# A basic, part-greasy patch: a design review of one minibinder interface

## The surface being targeted

The most distinctive residue at this site is a phenylalanine, a flat, greasy side chain on the surface of a protein that is otherwise rich in positive charge here. Beside it lie an asparagine, a proline and an isoleucine that leads into a glycine-containing loop. Around them stand several lysines and arginines. A binder for this patch therefore has two jobs: to cover the nonpolar centre and to answer the positive charge at its edges.

The target is a glutamine amidotransferase type-2 domain-containing protein from the Terrabacteria group, and the sequence used may be a single domain of it.

Target sequence: MAPLNRDQLEQAMVEKFSAEPDESGQADLVCSKGYLGIAADRTQIKPAVKRLRSIHGYRFLVINRGDLFAANPATIGSKIGILDENGSLLKAADLPRRR

The binder is a minibinder of 94 residues, and it meets the target mainly through helix 4, helix 5 and the loop between them.

Starting binder sequence: MSILERLLAKLSSPNLEEDAREIVSLIFELKREVVEKGFSVEYVIKYFEERMKEIKSPARRFIMYTVLEYIIEGDDEDVDKEDFAEDLKKLAAQ

Predicted starting complex, target first:
Amino acid sequence: MAPLNRDQLEQAMVEKFSAEPDESGQADLVCSKGYLGIAADRTQIKPAVKRLRSIHGYRFLVINRGDLFAANPATIGSKIGILDENGSLLKAADLPRRR
Amino acid sequence: MSILERLLAKLSSPNLEEDAREIVSLIFELKREVVEKGFSVEYVIKYFEERMKEIKSPARRFIMYTVLEYIIEGDDEDVDKEDFAEDLKKLAAQ
Repeated sequence: MAPLNRDQLEQAMVEKFSAEPDESGQADLVCSKGYLGIAADRTQIKPAVKRLRSIHGYRFLVINRGDLFAANPATIGSKIGILDENGSLLKAADLPRRR
Repeated sequence: MSILERLLAKLSSPNLEEDAREIVSLIFELKREVVEKGFSVEYVIKYFEERMKEIKSPARRFIMYTVLEYIIEGDDEDVDKEDFAEDLKKLAAQ
């Protein structure tokens, strides 16, 4: 099965979670689960994680499942979660530590 | 025994969950050796890859790969030892 591109991943999150564009501009999308950052390929993972890092709330990197071994090192030691293209939870999120 | 050899032994052991905090300390120490003191990235990769060939568990190989990638390319900004240890335990429990 071919990986989904960025637009397809966004649409999947809209369909699964009623996600909407984040009007604040902090993330790509927002839904009841929290803030979503889309990374359609490995080159997008580090920038997406960096952007999510500054957000106060539950945060998820959204990937194609085949990229998990690139996403895991990028999110390890953080509260940032991971969702796949089907909306399946690959890593749980939690609230960031207070500053 | 070197930091690298100690880390690889711990990552391969059945006691990973009990040793998670010690493992994270070794990970951070090895990363400092690589980033700050010029320890060879190629040497780290070689030793990790050789040990991974010996590991039969796909989950354990995935953990080793995750750790290797963190050491050589990981951004350590906003990385917490306690969260790292918990992430390792969760991966080992899968």

No laboratory measurements stand behind this review; the structures and the binding effects are all computational predictions.

In the starting model, the binder's F62 and Y65 on helix 4 lay against the target's F69, while its T66 and E69 covered the target's N72 and P73. The binder's Y70, F84 and D87 met the target's I76. Acids supplied the rest: E73 paired with the target's K46, D75 with R53, D80 with R97, D83 with K79 and R97, and D87 with K91. Each round below tested edits on the parent sequence, meaning the best design up to that point.

## The far end of helix 5 and the face of helix 4

The first round made one edit, L91M, near the end of the binder's helix 5. With L91M, the binder may well bind the target just as before, according to the prediction, and the parent sequence stayed as it was. L91 had only grazed the target's N72, and M91 did little more, touching N72 and I76 lightly. One nonpolar side chain had replaced another at the rim, which probably explains the small effect.

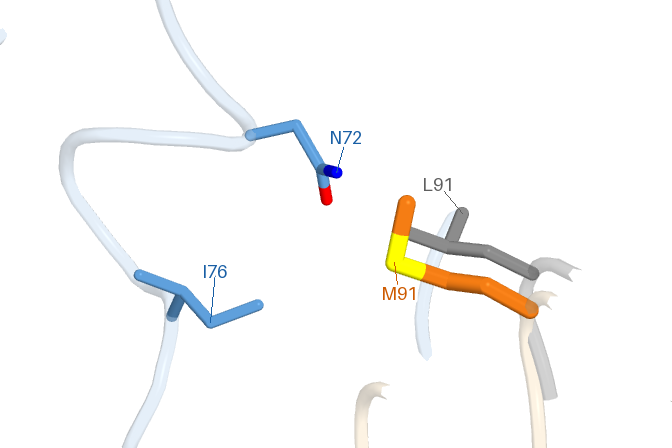
L91M in the binder, with the old side chain in gray, the new one in orange, and the target's N72 and I76 in blue. These views use one predicted model apiece and draw its polar contacts as dashes; the description keeps to bonds found in a majority of the models.

The next round combined Y65W, T66V, D75W and F84L. Now, when it came to this set, binding to the target was predicted to get much worse, and the parent sequence was kept. Before the edits, Y65 lay on the target's F69, T66 on N72 and P73, and F84 on I76 and G77, while D75 formed a salt bridge with R53. Afterwards the model could not place the binder reliably, so the new contacts cannot be read. Losing the negative charge opposite R53 may have contributed, but the four edits were never separated.

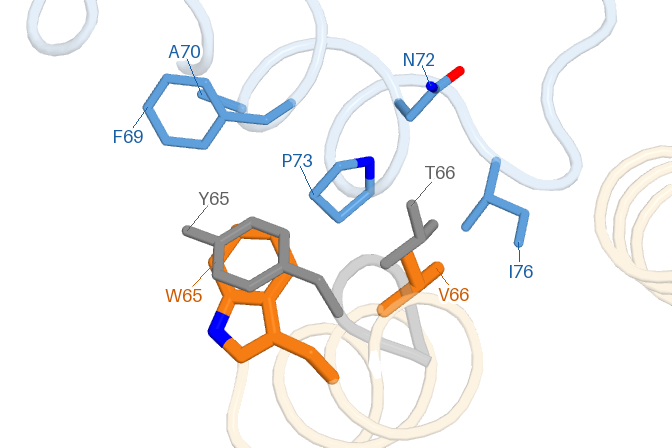
Y65W and T66V in the binder, near the target's F69, N72, P73 and I76.

Another four-part round followed: F62Y, E73T, D80F and D83S. Effect on affinity for the group: strongly detrimental, as modelled, so the parent sequence did not change. F62 had covered the target's F69 and N72. E73 had held K46 through a salt bridge and a backbone hydrogen bond, D80 had bridged to R97, and D83 to both K79 and R97. The edited binder had no trustworthy placement. Three acids facing a basic surface had gone at once, a likely source of trouble, though the round cannot say which edit mattered most.

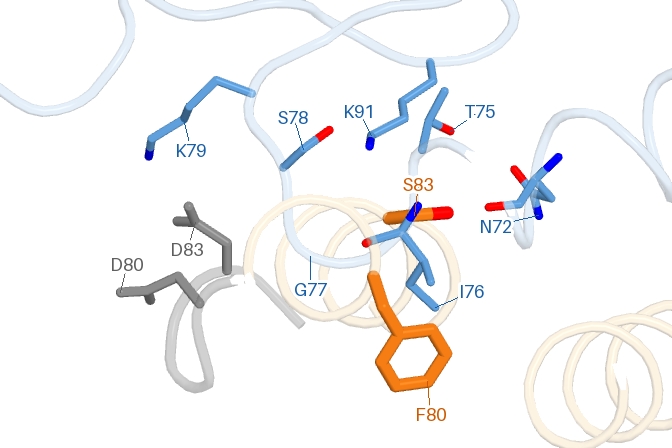
D80F and D83S in the binder, laid onto the earlier design's pose, near the target's G77, S78, K79 and K91.

## The start of helix 5 and the phenylalanine F69

Attention returned to position 83, at the start of the binder's helix 5, with D83T, made together with A93T further along that helix. With D83T and A93T, the binder may well bind the target more avidly, by prediction, and both edits were carried into the parent sequence. D83 had packed on the target's G77 and K79 and formed salt bridges with K79 and R97. T83 instead packed on G77 and S78 and hydrogen-bonded to K79. Residue 93 made no steady contact in either form. Elsewhere, D80 lost its contacts with R97 and E73 its backbone hydrogen bond to K46, while T66 gained packing on I76. On paper this gave up more charge pairing than it gained, so the contacts do not explain the improvement.

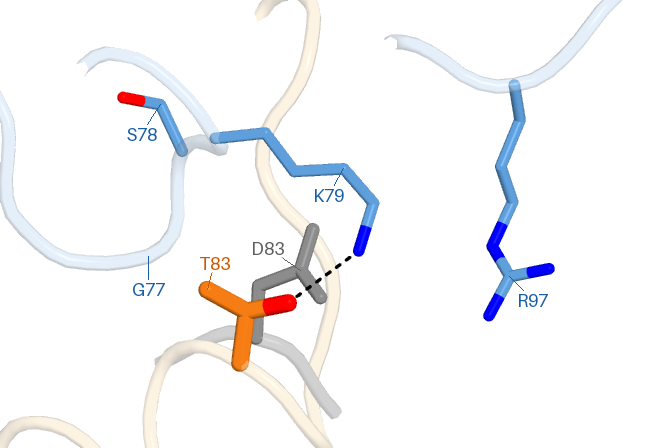
D83T in the binder, with the target's G77, S78, K79 and R97.

The following round changed a single residue on helix 4, F62M. Now, when it came to F62M, binding to the target was predicted to get better, and M62 joined the parent sequence. F62 had covered the target's F69 and N72; M62 kept F69 but no longer packed on N72. On helix 5, the binder's L88 picked up a contact with I76. Methionine is nonpolar and flexible, so it may have settled against the aromatic F69 more easily than a rigid ring did.

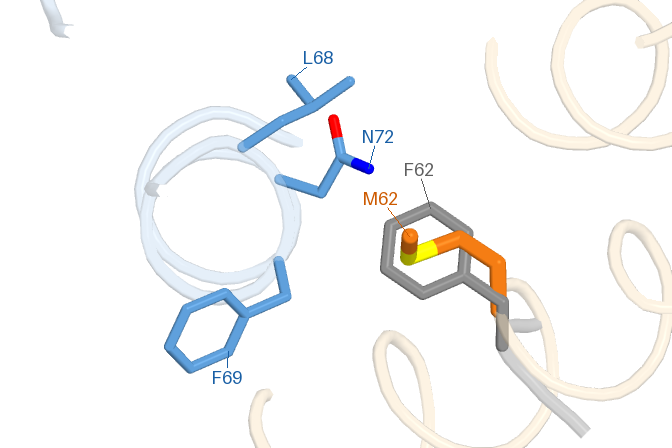
F62M in the binder, beside the target's L68, F69 and N72.

## The acidic loop and the arginines

D75E and D87W came next, one in the loop after helix 4 and the other on helix 5. Effect on affinity for the pair: severely detrimental, as computed, and the parent sequence stood. D75 had formed a salt bridge with the target's R53. D87 had packed on I76, paired with K91 and used its side chain to hydrogen-bond to the backbone of G77. No dependable placement was left to compare. D75E kept its charge, whereas D87W replaced a small acid with a large, uncharged ring, so the tryptophan is the more suspect of the two; that remains an inference, since neither was tried alone.

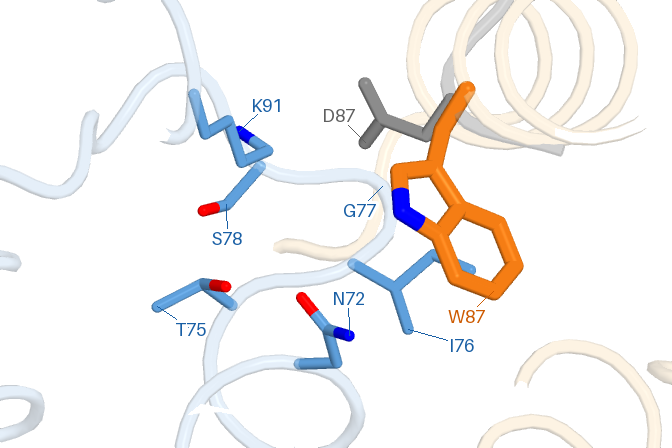
D87W in the binder, laid onto the earlier design's pose, near the target's I76, G77, S78 and K91.

Y43L then tested helix 3, away from the interface. With Y43L, the binder may well bind the target just as before, the prediction suggested, so the parent sequence was unchanged. Neither the tyrosine nor the leucine had a steady contact with the target. Distance is the simplest explanation.

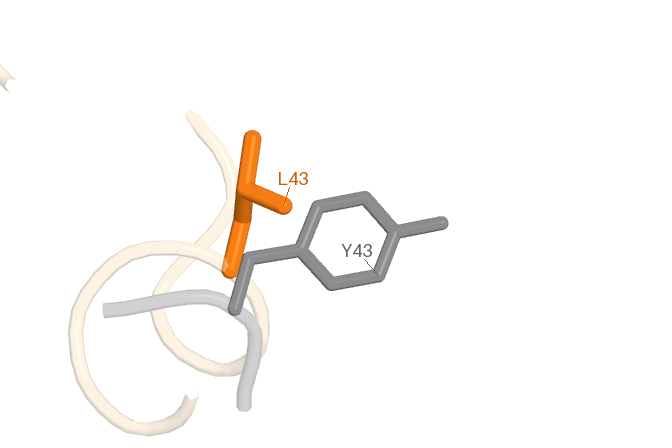
Y43L in the binder, with no target residue close enough to be drawn.

Back in the loop, D78S was tried by itself. Now, when it came to D78S, binding to the target was predicted to get worse, by a clear but not drastic margin, and the aspartate was retained. D78 had packed on the target's R53 and formed a salt bridge with R59. S78 still lay against R53 but lost the link to R59, and the neighbouring D75 no longer packed on R53. Serine is polar but uncharged, so it probably could not replace an acid between two arginines.

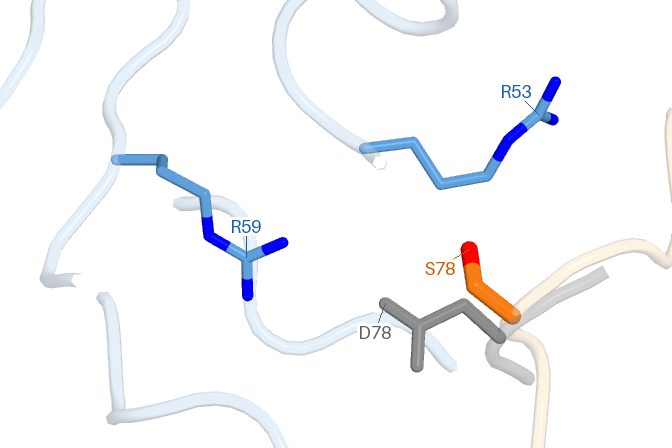
D78S in the binder, with the target's R53 and R59.

A broader round joined E73K, E77D, D80N and L91D. Effect on affinity for the four: heavily detrimental, in the model's estimate, and the parent sequence was kept. E73 had paired with the target's K46, E77 with R53 and D80 with R97, while L91 grazed N72 and I76. The binder's position became uncertain, leaving no new contacts to trust. E73K set a positive charge where the target already had one, so repulsion is a reasonable suspicion, but the other three edits could have contributed.

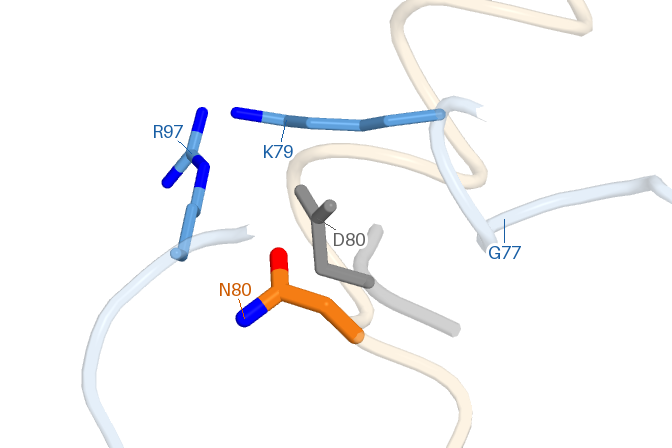
D80N in the binder, with the target's G77, K79 and R97.

E77R and L91F formed the next pair. With them, the binder may well bind the target far less avidly, again by prediction, and neither edit was adopted. This time the placement remained readable. E77 had formed a salt bridge with the target's R53; R77 still packed on R53, but without that bridge, and D78 lost its own packing there. F91 gained a contact with N72. Arginine facing arginine is the likeliest cause of the loss, although L91F was never tested separately.

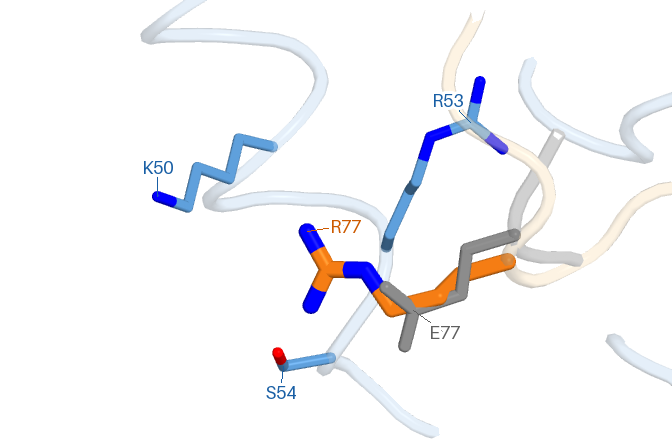
E77R in the binder, with the target's K50, R53 and S54.

## Around I76 and G77

F84Y was a lone edit on helix 5, where the binder meets the target's I76 and G77. Now, when it came to F84Y, binding to the target was predicted to stay where it was, and the parent sequence kept its phenylalanine. F84 and Y84 packed on the same two residues. Both have an aromatic ring, and the added hydroxyl seems to have been tolerated.

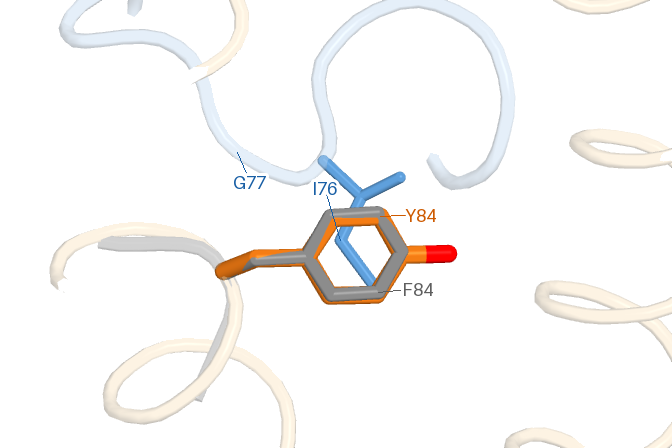
F84Y in the binder, with the target's I76 and G77.

D80Y and D87E were then made together. Effect on affinity for the pair: strongly detrimental, as predicted, and both aspartates stayed in the parent sequence. D80 had shared a backbone-to-backbone hydrogen bond with the target's G77 and a salt bridge with R97. D87 had touched I76, hydrogen-bonded to the backbone of G77 and paired with K91. With the pair in place, the binder could not be positioned with confidence. D80Y removed a charge and added bulk, while D87E only lengthened an acid; the round does not divide the loss between them.

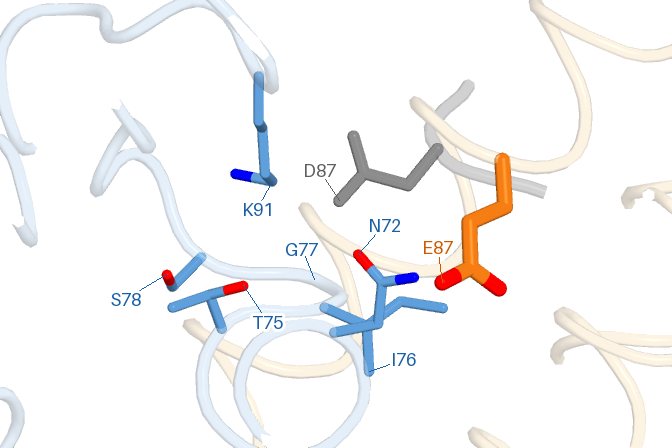
D87E in the binder, laid onto the earlier design's pose, near the target's I76, G77, S78 and K91.

A9E moved to helix 1, another region without steady target contacts. With A9E, the binder may well bind the target just as before, by computation, and the parent sequence did not change. Position 9 touched nothing on the target with either residue. Even a new negative charge appears to have been too remote to matter.

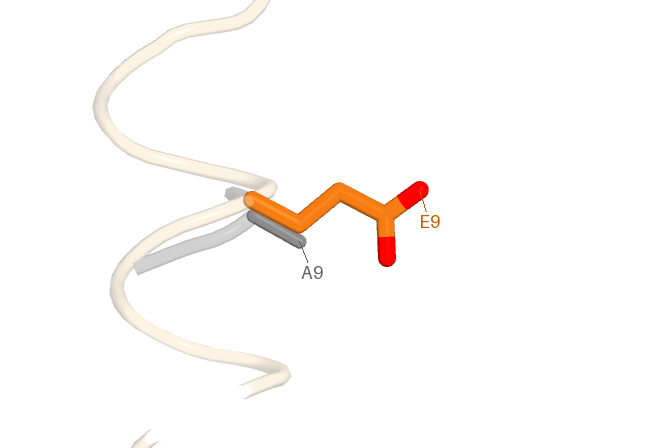
A9E in the binder, with no target residue close enough to be drawn.

The next set was D78E, F84Y, L88A and L91I. Now, when it came to these four, binding to the target was predicted to get much worse, so the parent sequence remained in place. D78 had reached the target's R53 and R59, F84 had covered I76 and G77, L88 had packed on I76, and L91 had barely met N72 and I76. The model gave no reliable arrangement for the edited binder. F84Y had been neutral alone, which directs suspicion to the other three edits or to their combination.

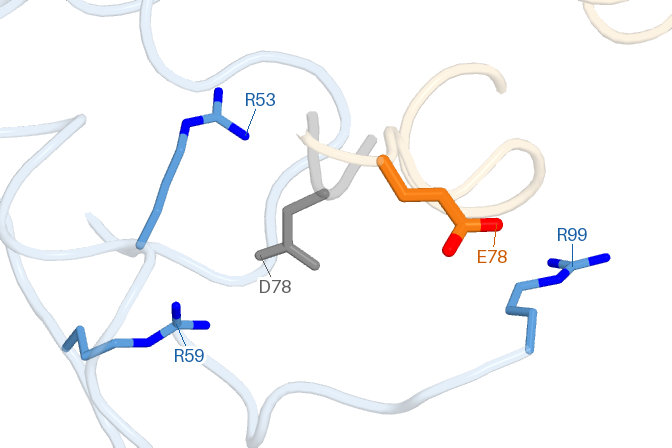
D78E in the binder, with the target's R53, R59 and R99.

M62F, Y65M, D75E and L88N followed as a group. Effect on affinity: severely detrimental, according to the model, and none was carried forward. M62 and Y65 had both rested on the target's F69, D75 had paired with R53, and L88 had packed on I76. Confidence in the placement disappeared. L88N put a polar side chain against a greasy isoleucine, a plausible part of the cause. M62F simply restored the earlier phenylalanine, which had supported a well-placed complex, so it is unlikely to account for the whole loss.

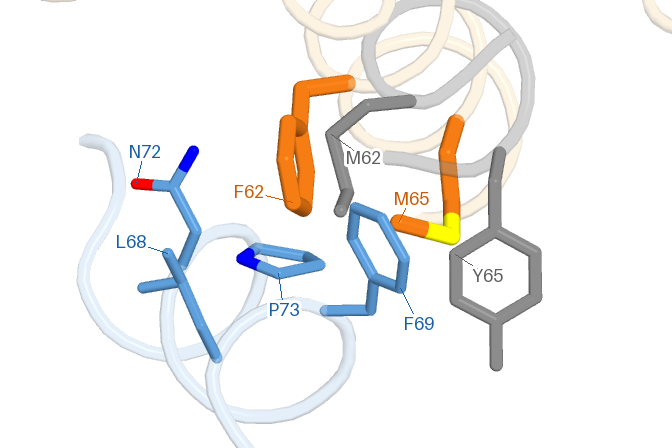
M62F and Y65M in the binder, with the target's F69, N72 and P73.

F84Y came back with just one partner, L88A. With this pair, the binder may well bind the target far less avidly, the prediction indicated, and the parent sequence held. F84 had packed on the target's I76 and G77, and L88 on I76; afterwards the binder had no secure position. Because F84Y alone had made no difference to the same parent, the loss points to L88A, or to the two acting together. Alanine offers much less nonpolar surface than leucine, which may have left I76 poorly covered.

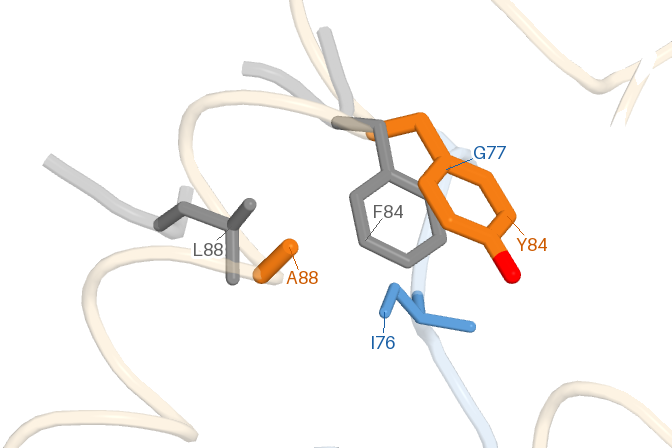
F84Y and L88A in the binder, with the target's I76 and G77.

## Helix 4 and the outer side of helix 5

M1S, I55T, Y70F and K90R were introduced together. Now, when it came to this group, binding to the target was predicted to get better, and all four edits entered the parent sequence. Positions 1 and 55 had no steady contact before or after. Y70 and F70 both packed on the target's I76. K90 had made no steady contact, whereas the binder's R90 hydrogen-bonded to the backbone of the target's L90 and packed on its K91, despite the similar charges there. In exchange, T83 lost its hydrogen bond to K79 and L88 its packing on I76. The new contacts from R90 may have helped, but nothing isolates K90R from its companions.

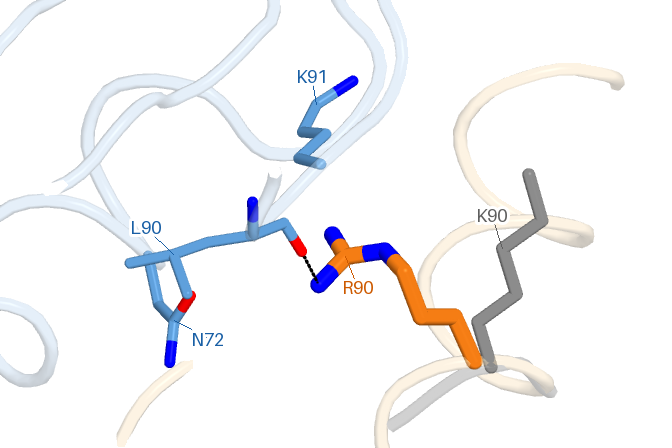
K90R in the binder, with the target's N72, L90 and K91.

T66K, D80Y, F84R and L91P were tried on that updated parent. Effect on affinity: strongly detrimental, as modelled, and the parent sequence was left intact. T66 had packed on the target's N72, P73 and I76, F84 on I76 and G77, and D80 had kept its backbone hydrogen bond with G77. L91 had made only light contact. The edited binder again lacked a credible placement. Two new positive charges facing a basic target probably counted against it, though no edit was tested separately.

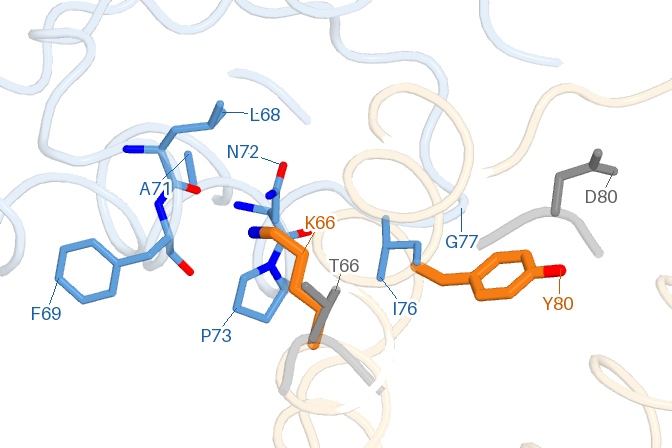
T66K and D80Y in the binder, laid onto the earlier design's pose, near the target's F69, N72, P73, I76 and G77.

## The resulting interface

The best design overall was the parent sequence containing D83T, A93T, F62M, M1S, I55T, Y70F and K90R. It was predicted to bind far better than the starting design, with a confidently modelled interface.

Final binder sequence: SSILERLLAKLSSPNLEEDAREIVSLIFELKREVVEKGFSVEYVIKYFEERMKETKSPARRMIMYTVLEFIIEGDDEDVDKETFAEDLKRLATQ

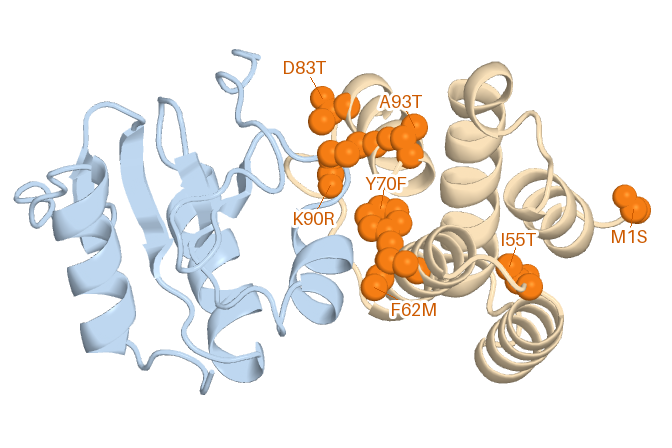
The whole final complex, with the target in pale blue, the binder in pale orange, and the side chains that differ from the start as orange spheres.

## What this target wants from a binder

The predictions favored a nonpolar strip flanked by acids. Against the target's F69, they favored methionine over phenylalanine at binder position 62, with Y65 alongside; the replacements at 65 failed only in groups, so the case for tyrosine is suggestive. T66 suited the ground over N72, P73 and I76, with the same reservation. Around I76, an aromatic residue worked at position 84, where phenylalanine and tyrosine were equivalent, and also at 70. A sizeable nonpolar residue at 88 looked useful, although its contact with I76 was absent from the final model.

The acids deserve the most protection. D78, between R53 and R59, has the clearest support, because D78S was tested alone. E73 near K46, D75 and E77 near R53, D80 at G77 and D87 at G77 and K91 all looked valuable, but their replacements were always tested in company. Even swaps between aspartate and glutamate appeared only in groups that fared badly, so length may matter as well as charge. Position 83 was an exception: threonine came with a gain there, though A93T accompanied it. Arginine at 90 is promising but likewise unproven alone.

What to avoid, on these predictions, is positive charge facing the target's lysines and arginines, loss of the acid at 78, and trimming at 88. Changes far from the interface, such as Y43L and A9E, offered no predicted benefit. Edits at the contact positions are best tried singly, since the large grouped failures taught little about their individual parts.